# Fitting a minibinder to adenylate kinase

The target is adenylate kinase from Actinomadura, possibly just one domain of it.

Target sequence: MNDIALMGRAGAGKDTAAAELVARHGYARVAFADPLKAMALAVDPWIECGCYERRRLTEIVNAEGWDSAKRNSPEVRRFLQRLGLEGARATFGENAWLLLALREIGAHREAGRPVVVTDVRFRNEWGTLWNLGFTTVWVDRPGIEDGKHASEAELSASDADFRITNDGDPARLYEQLTRIASNRYEYP

The starting binder has 89 residues: SEKRKEAKEKFKNFLKFVKEYGPVPEIDDDELDDVLDELGSDDFDFEEYKKELNFEKLLKGKPDFKTEEGKKKFYLNFFKNFAFPDLYV

The predicted pose of the binder on its target:
């Protein structure tokens, strides 16, 4: 089974696709954002929620999960961006978070586990994984808003080795991805 | 030496940055030196360290960030991860 790097807009279904690879083929799931998320919870900032309210980040994430927190609270997304950019530049260089995820990937590869990376967003991430022999896959979901996710502007479907469509049917998404992961695929 | 001094300075700068957002545990220079001594010692188990690299599992386990000691443990482990970049990829 090939190592897989998933690309696409937020909400495209990348986590759902990865979960099927994990459950059915024993993939190790890695996310570039996970080290950053762990540090964010340790910092535990106050997040402005509107209506003269603020909540601790841990409180928000415990109540509604990361996906909902990022979707519903722009200040969560802004904090993650600051921590990822300004924190890394202030201390360990632009690639600090990338390097942590790469160590995790290396550990899984040494154990003989195929790896799926769920959140490839930047050209340095894409280029690094491509050079490591990852197959890159763009998950396209009709109806996703694109102009509001500037952090995803560095990559497009044309940067990926393959493109798959999430039309809401998990079985179809899984079949496309499994063909690519096993080197068995059909172009439309 | 210079690499040890640089690693500690970078980490202290990171702590200064995150202090703007929330309370940071007190970590003194001796505790950072203890981490660096551990990483440089003959009995440091690189294979066990690599097996522990699993941030998804950490996030699912809901690490103890509410106590000073739990937070400090996380920050010192974070320093360990950054003190020796690129050694295992």
């Amino acid at each position: 089974m090939n190592d897989i790097a998933l690309m696409g807009r937020a909400g495209a279904g990348k986590d759902t696709a990865a979960a099927e690879l994990v459950a059915r083929h024993g993939y190790a799931r890695v996310a570039f954002a996970d080290p950053l998320k762990a540090m964010a919870l340790a910092v535990d900032p106050w997040i402005e929620c509107g209506c003269y309210e603020r909540r601790r980040l841990t409180e928000i994430v415990n109540a509604e999960g990361w996906d909902s927190a990022k979707r519903n609270s722009p200040e969560v997304r802004r904090f993650l961006q600051r921590l990822g950019l300004e924190g890394a530049r202030a201390t360990f260089g632009e690639n600090a978070w990338l390097l942590l995820a790469l160590r995790e990937i290396g550990a899984h590869r040494e154990a003989g586990r195929p790896v799926v990376v769920t959140d490839v967003r930047f050209r340095n991430e894409w280029g690094t994984l491509w050079n490591l022999g990852f197959t890159t896959v763009w998950v396209d979901r009709p109806g996703i808003e694109d102009g509001k996710h500037a952090s995803e502007a560095e990559l497009s479907a044309s940067d990926a080795d393959f493109r798959i469509t999430n039309d809401g049917d998990p079985a179809r998404l899984y079949e496309q991805l499994t063909r690519i992961a096993s080197n068995r695929y059909e172009y439309p | 030496s210079e690499k040890r001094k640089e690693a500690k300075e970078k980490f202290k700068n990171f702590l200064k940055f995150v202090k703007e957002y929330g309370p940071v545990p007190e970590i003194d220079d001796d505790e950072l030196d203890d981490v660096l001594d551990e990483l440089g010692s003959d009995d440091f188990d690189f294979e066990e360290y690599k097996k522990e690299l699993n941030f998804e599992k950490l996030l699912k386990g809901k690490p103890d960030f509410k106590t000073e000691e739990g937070k400090k443990k996380f920050y010192l482990n974070f320093f360990k991860n950054f003190a020796f970049p690129d050694l295992y990829v």

The site is mostly helical, with a hydrophobic surface around the target's Ala38, Met39, Leu83, Phe92 and Leu100, bordered by its charged Arg29, Arg103 and Glu104. Every structure and outcome here is computed, with nothing measured. Edited residues always belong to the binder, and the residues they touch to the target.

## 1. Positions 14, 53 and 74

Problem: What happens with leucine in place of Phe14, isoleucine in place of Leu53 and asparagine in place of Phe74? Phe14 rests on Met39, Leu83, Gly87 and Thr91, Leu53 on Arg103 and Glu104, and Phe74 on Ala38, Met39 and Ala42.

Solution: The mutant is a far poorer predicted binder, so the start remains the running best. Leu14 keeps only Met39 and Thr91, Ile53 only Glu104, and Asn74 just grazes Ala42. The smaller side chains probably leave hydrophobic surface uncovered.

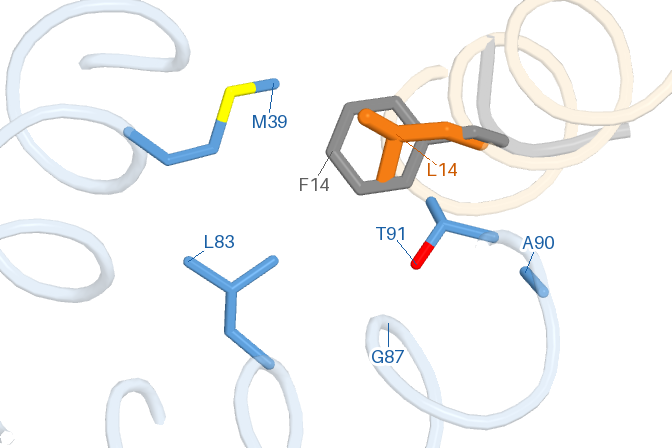
Leucine (orange) in place of Phe14 (gray), near the target's Met39, Leu83 and Thr91 (blue). The close-ups each come from a single predicted structure, whose polar contacts are dashed; a bond that most other predictions lack is treated as absent in the text.

## 2. Positions 58 and 77

Problem: How does the binder fare with tyrosine in place of Leu58 and leucine in place of Asn77? Leu58 brushes Ala38, while Asn77 has no lasting partner.

Solution: It comes out ahead in the prediction and becomes the running best, with both edits. Tyr58 packs against Ala38, while Leu77 makes no consistent contact. The ring's longer reach may help, though neither edit is tested alone.

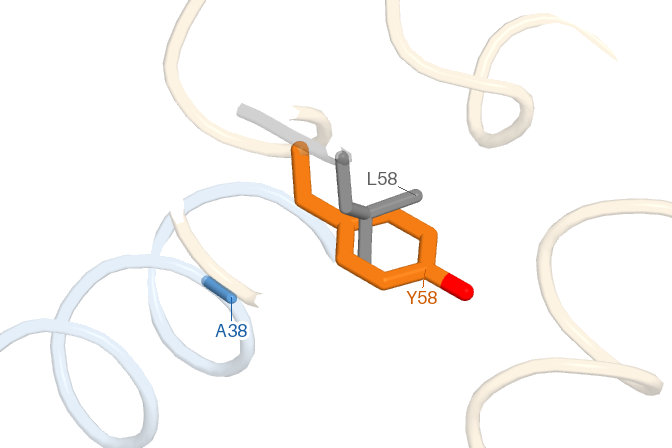
Tyrosine in place of Leu58, beside the target's Ala38.

## 3. Positions 11, 14, 49 and 50

Problem: What follows from tryptophan in place of Phe11, tyrosine in place of Phe14, arginine in place of Tyr49 and proline in place of Lys50? Phe11 grazes Phe92, and Phe14 covers Met39, Leu83, Gly87 and Phe92. Tyr49 brushes Arg103, against which Lys50 rests.

Solution: The set is computed to be highly unfavorable and is dropped. No reliable complex emerges. Larger rings could crowd the interface, and proline could disrupt the binder's third helix.

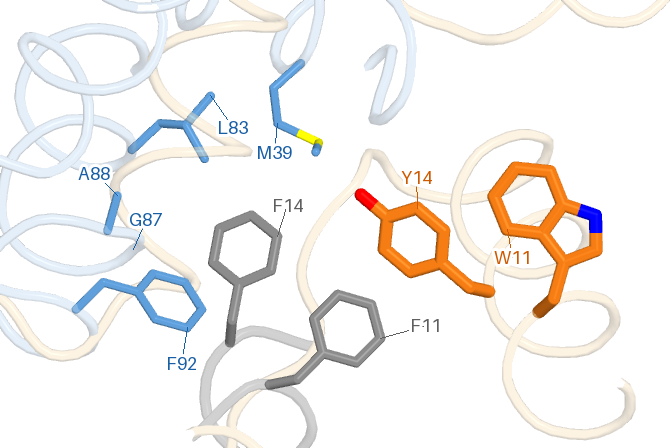
Tyrosine in place of Phe14 and tryptophan in place of Phe11, overlaid on the earlier pose near the target's Met39 and Phe92.

## 4. Positions 14, 46, 53 and 86

Problem: What about tyrosine in place of Phe14, valine in place of Phe46, and asparagine in place of both Leu53 and Asp86? Phe14 occupies the Met39 patch. The other three touch Arg103, Asp86 only faintly, and Leu53 also meets Glu104.

Solution: This mutant is far inferior by the score and is set aside. Its placement is uncertain. Burying a hydroxyl at position 14 may be costly, as may shrinking positions 46 and 53.

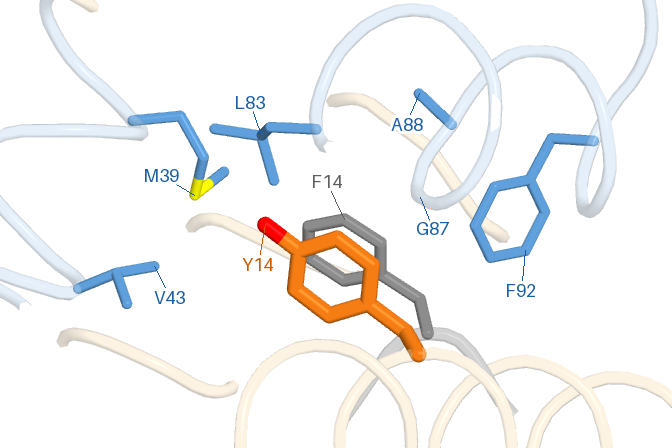
Tyrosine in place of Phe14, near the target's Met39, Val43 and Leu83.

## 5. Positions 53 and 55

Problem: What is the effect of histidine in place of Leu53 and valine in place of Phe55? Leu53 leans on Arg103 and Glu104, and Phe55 spans Asp34, Pro35, Leu100 and Glu104.

Solution: The pair comes out far behind in the prediction and is discarded. The binder shifts, neither new residue holds the target, and the binder's Tyr58 and Leu59 lose contacts too. Valine is plausibly too short to bridge two target helices.

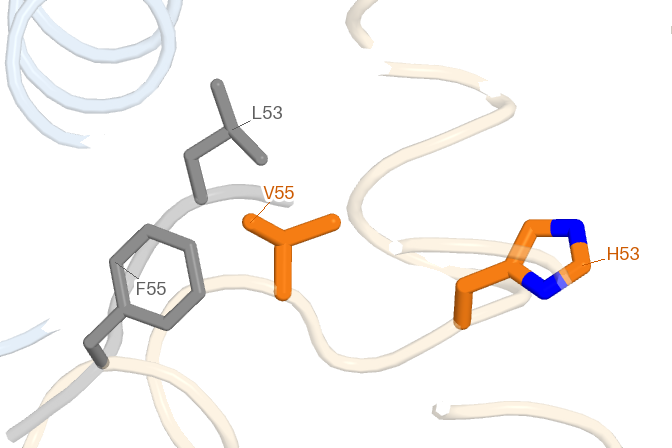
Valine in place of Phe55 and histidine in place of Leu53, with the old binder overlaid on the new pose and no target residue close enough to draw.

## 6. Positions 10, 14 and 17

Problem: What comes of valine in place of Lys10, leucine in place of Phe14 and glutamine in place of Phe17? Lys10 lies against Thr91 and Phe92, Phe14 on the Met39 patch, and Phe17 along Arg82, Leu83, Glu86 and Gly87.

Solution: The result is a much poorer predicted binder, and the running best stands. The prediction settles on no dependable pose, perhaps because the binder's first helix loses two broad rings at once.

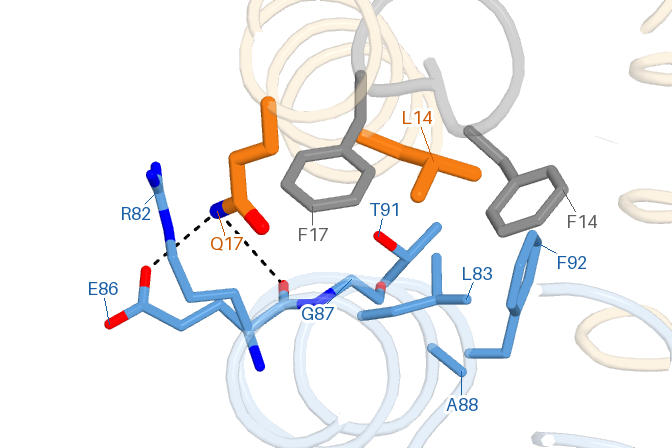
Leucine in place of Phe14 and glutamine in place of Phe17, near the target's Arg82, Leu83 and Gly87.

## 7. Positions 54 and 61

Problem: What happens with serine in place of Asn54 and asparagine in place of Gly61? Both sit in loops, where Asn54 skims Glu104 and Gly61 has no regular partner.

Solution: These edits are computed to be strongly unfavorable and are not kept. No trustworthy pose is found. The contacts do not explain this, though loop shape might matter.

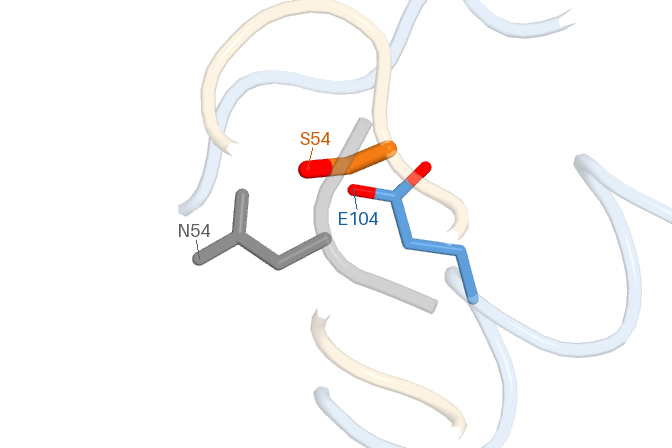
Serine in place of Asn54, overlaid on the earlier pose near the target's Glu104.

## 8. Positions 14 and 58

Problem: How do valine in place of Phe14 and phenylalanine in place of Tyr58 perform? Phe14 covers the Met39 patch, and Tyr58 meets Ala38.

Solution: The mutant comes out far behind in the prediction and is dropped. It has no convincing placement. Position 58 loses only a hydroxyl, so suspicion falls mainly on valine, which is small and poorly suited to helices.

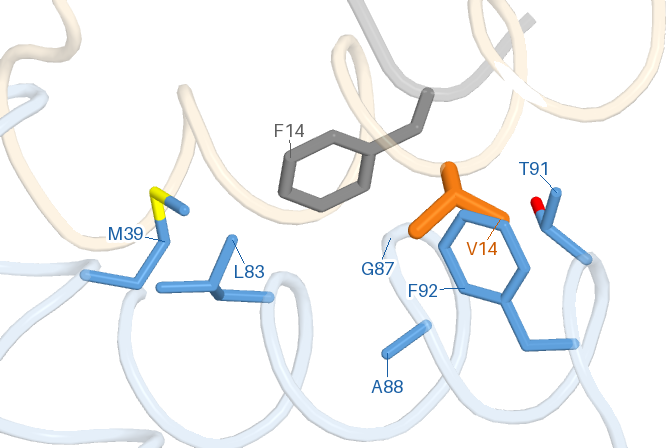
Valine in place of Phe14, overlaid on the earlier pose near the target's Met39, Leu83 and Phe92.

## 9. Positions 10, 14, 53 and 86

Problem: What about glutamate in place of Lys10, methionine in place of Phe14, isoleucine in place of Leu53 and asparagine in place of Asp86? Lys10 and Phe14 share Phe92, while Leu53 and, lightly, Asp86 touch Arg103.

Solution: The combination is greatly inferior by the score and is left behind. The complex is again unresolved. Flexible methionine may not replace a flat ring, but the other edits could contribute.

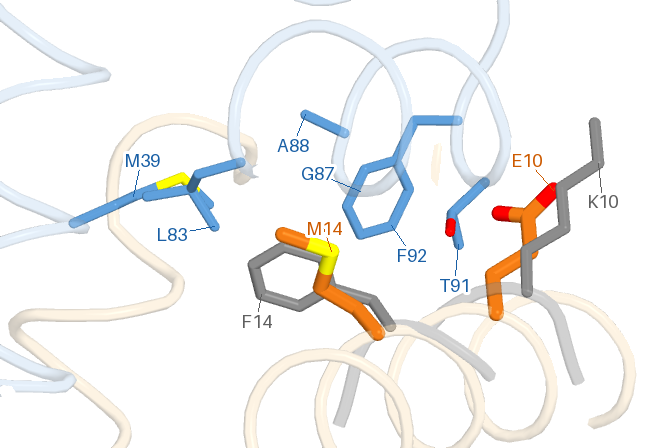
Methionine in place of Phe14 and glutamate in place of Lys10, near the target's Met39, Thr91 and Phe92.

## 10. Positions 51, 55 and 61

Problem: What follows from valine in place of Lys51, lysine in place of Phe55 and tyrosine in place of Gly61? Lys51 grazes Ala107, Phe55 bridges Pro35 and Leu100, and Gly61 holds nothing steadily.

Solution: This is a far poorer predicted binder, and the running best is unchanged. The pose moves, and none of the new residues finds a lasting partner. Charged lysine probably suits the Pro35 and Leu100 surface badly.

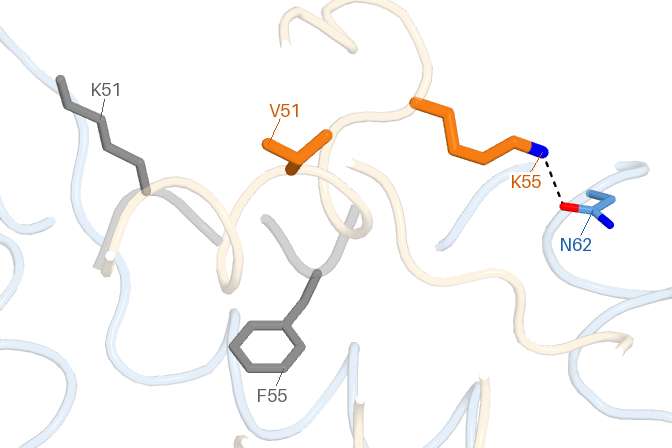
Lysine in place of Phe55 and valine in place of Lys51, with the old binder overlaid on the new pose near the target's Asn62.

## 11. Positions 10, 51 and 55

Problem: What results from arginine in place of Lys10, valine in place of Lys51 and tyrosine in place of Phe55? Lys10 meets Thr91 and Phe92, Lys51 brushes Ala107, and Phe55 sits against Pro35 and Leu100.

Solution: The trio is computed to be very unfavorable and is discarded. Arg10 retains both partners and Val51 has none, while Tyr55 ends up against Val61 and Trp66. Its original niche may have no room for a hydroxyl.

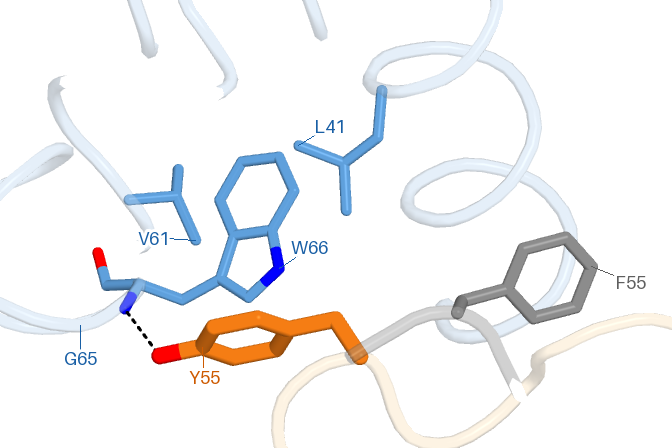
Tyrosine in place of Phe55, with the old binder overlaid on the new pose near the target's Val61 and Trp66.

## 12. Positions 46 and 51

Problem: How does the binder fare with aspartate in place of Phe46 and glutamate in place of Lys51? Phe46 rests on Arg103, and Lys51 skims Ala107.

Solution: It comes out about level in the prediction, so the running best stays. Neither acid engages the target, suggesting that the old contacts contribute little.

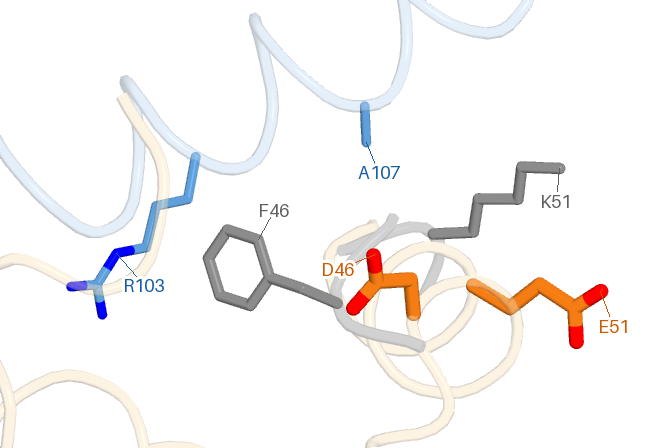
Aspartate in place of Phe46 and glutamate in place of Lys51, near the target's Arg103 and Ala107.

## 13. Positions 57, 78, 85 and 86

Problem: What happens with aspartate in place of Lys57, isoleucine in place of Phe78, asparagine in place of Pro85 and leucine in place of Asp86? Lys57 has no steady partner, and Phe78 covers Met39, Phe92, Trp97 and Leu100. Pro85 hydrogen-bonds to Arg103 through the backbone, and Asp86 grazes that arginine.

Solution: The mutant is a better predicted binder, and all four edits enter the running best. Asn85 hydrogen-bonds to Arg103, Ile78 only brushes Met39 and Leu100, and Asp57 and Leu86 stay unengaged. The binder's Phe11 gains Phe92, while its Tyr58 loses Ala38. The asparagine's bond may offset the lost packing, but no edit is isolated.

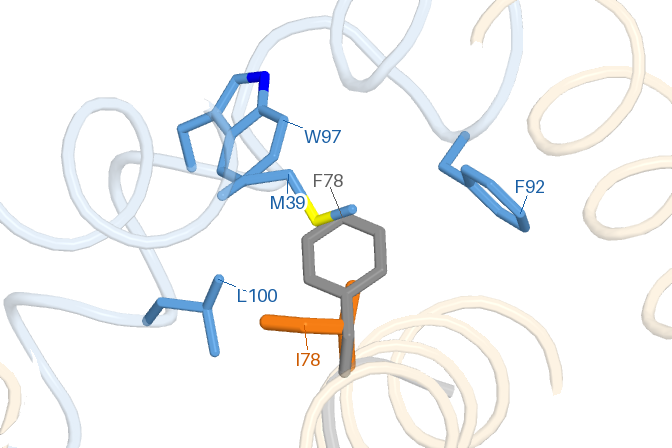
Isoleucine in place of Phe78, near the target's Met39, Phe92, Trp97 and Leu100.

## 14. Positions 63, 65 and 74

Problem: What comes of lysine in place of Pro63, leucine in place of Phe65 and tyrosine in place of Phe74? Pro63 makes no regular contact, Phe65 lies on Leu41 and Ala42, and Phe74 on Ala38, Met39 and Ala42.

Solution: The set is superior by the score and becomes the running best. Tyr74 keeps Ala38 and Met39 and hydrogen-bonds to the backbone of Pro35. Leu65 and the binder's Tyr58 both meet Ala38, while Lys63 stays free. A ring that both packs and bonds plausibly helps, perhaps alongside Leu65.

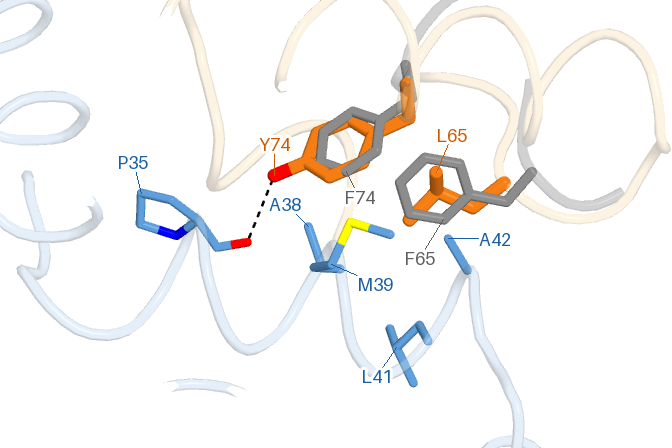
Tyrosine in place of Phe74 and leucine in place of Phe65, near the target's Pro35, Ala38 and Met39.

## 15. Positions 55, 58, 82 and 86

Problem: What about valine in place of Phe55, threonine in place of Tyr58, aspartate in place of Phe82 and alanine in place of Leu86? Phe55 spans Asp34, Pro35 and Leu100, Tyr58 meets Ala38, and Phe82 covers Ala96 and Trp97. Leu86 has no lasting partner.

Solution: The mutant comes out far behind in the prediction and is not kept. Val55 loses Leu100, Thr58 and Ala86 hold nothing, and Asp82 lies against Phe92. Removing three rings and putting a charge on hydrophobic surface are the likely costs.

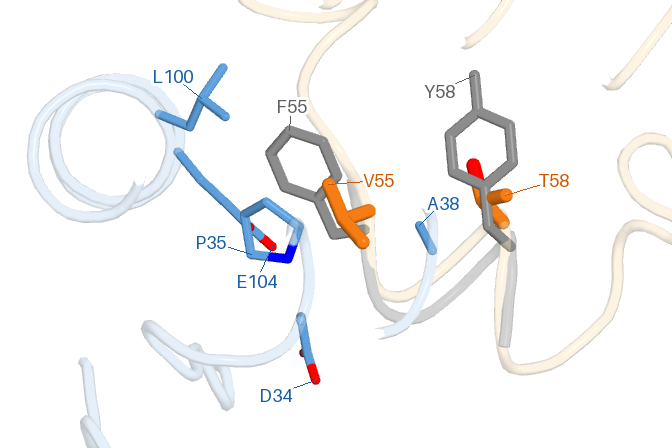
Valine in place of Phe55 and threonine in place of Tyr58, near the target's Pro35, Ala38 and Leu100.

## 16. Positions 6, 53, 56 and 58

Problem: What follows from aspartate in place of Glu6, glutamine in place of Leu53, arginine in place of Glu56 and phenylalanine in place of Tyr58? Glu6 is unengaged, and Leu53 brushes Leu100, Arg103 and Glu104. Glu56 forms a salt bridge with Arg29, and Tyr58 meets Ala38.

Solution: These edits are computed to be highly unfavorable and are dropped. Arg56 only grazes Glu104, Phe58 only grazes Ala38, and Asp6 and Gln53 lack partners. Reversing the charge that faces Arg29 probably contributes.

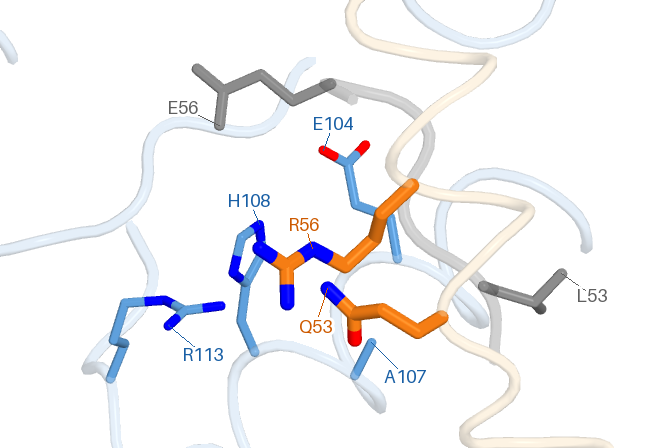
Arginine in place of Glu56 and glutamine in place of Leu53, with the old binder overlaid on the new pose near the target's Glu104 and Ala107.

## 17. Positions 14, 50, 56 and 82

Problem: What results from aspartate in place of Phe14, arginine in place of Lys50, lysine in place of Glu56 and glutamine in place of Phe82? Phe14 covers Met39, Leu83 and Gly87, Lys50 meets Arg103, Glu56 pairs with Arg29, and Phe82 rests on Ala96 and Trp97.

Solution: The mutant is far inferior by the score, and the running best stands. No credible pose appears, plausibly because two hydrophobic anchors turn polar and the salt bridge's acid is gone.

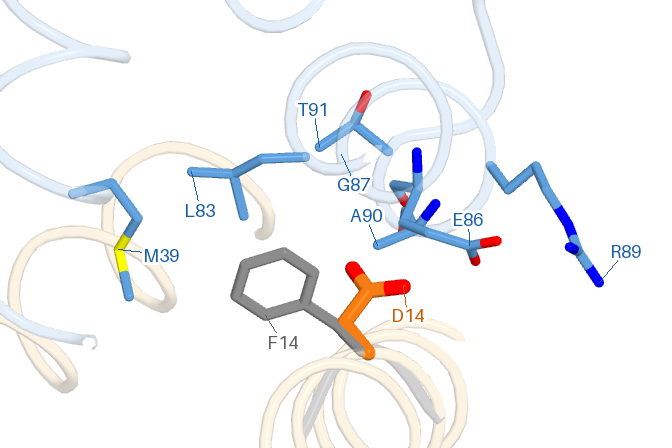
Aspartate in place of Phe14, overlaid on the earlier pose near the target's Met39, Leu83 and Gly87.

## The overall best

Mutant 14, which also carries the edits of mutants 2 and 13, is a far better predicted binder than the start, with a confidently modelled interface.

Final sequence: SEKRKEAKEKFKNFLKFVKEYGPVPEIDDDELDDVLDELGSDDFDFEEYKKELNFEDYLKGKKDLKTEEGKKKYYLLIFKNFAFNLLYV

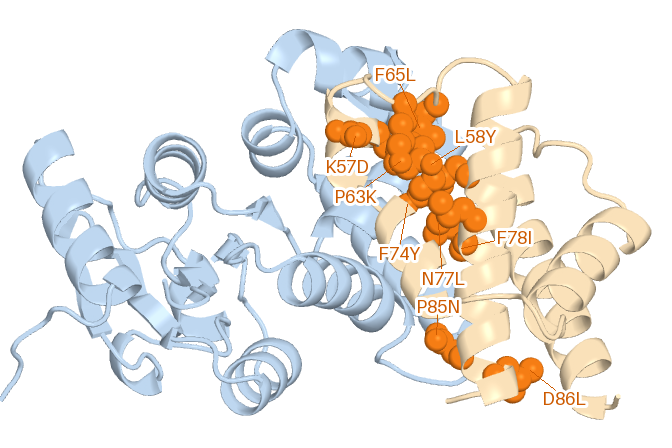
The final complex, with the target pale blue, the binder pale orange and side chains changed from the start as orange spheres.

## What this target wants

The predictions favor phenylalanine at binder position 14, against the target's Met39 and Leu83, and at 55, between its Pro35 and Leu100. Every mutant altering either comes out far behind, even with tyrosine, though always alongside other edits. The binder's Phe17 and Phe82 extend this hydrophobic cover.

Around the target's Ala38, the predictions favor the binder's Tyr58, Leu65 and Tyr74, the last also bonding to the target's backbone. At the charged border, they favor an acid at binder position 56 for the target's Arg29, and a hydrogen-bonding side chain at 85 for its Arg103. Binder positions 46, 51 and 78 appear more tolerant.

The computed results argue against small or charged replacements for the anchoring rings, a positive charge at binder position 56, and, more tentatively, changes to the binder's loop residues Leu53, Asn54 and Gly61.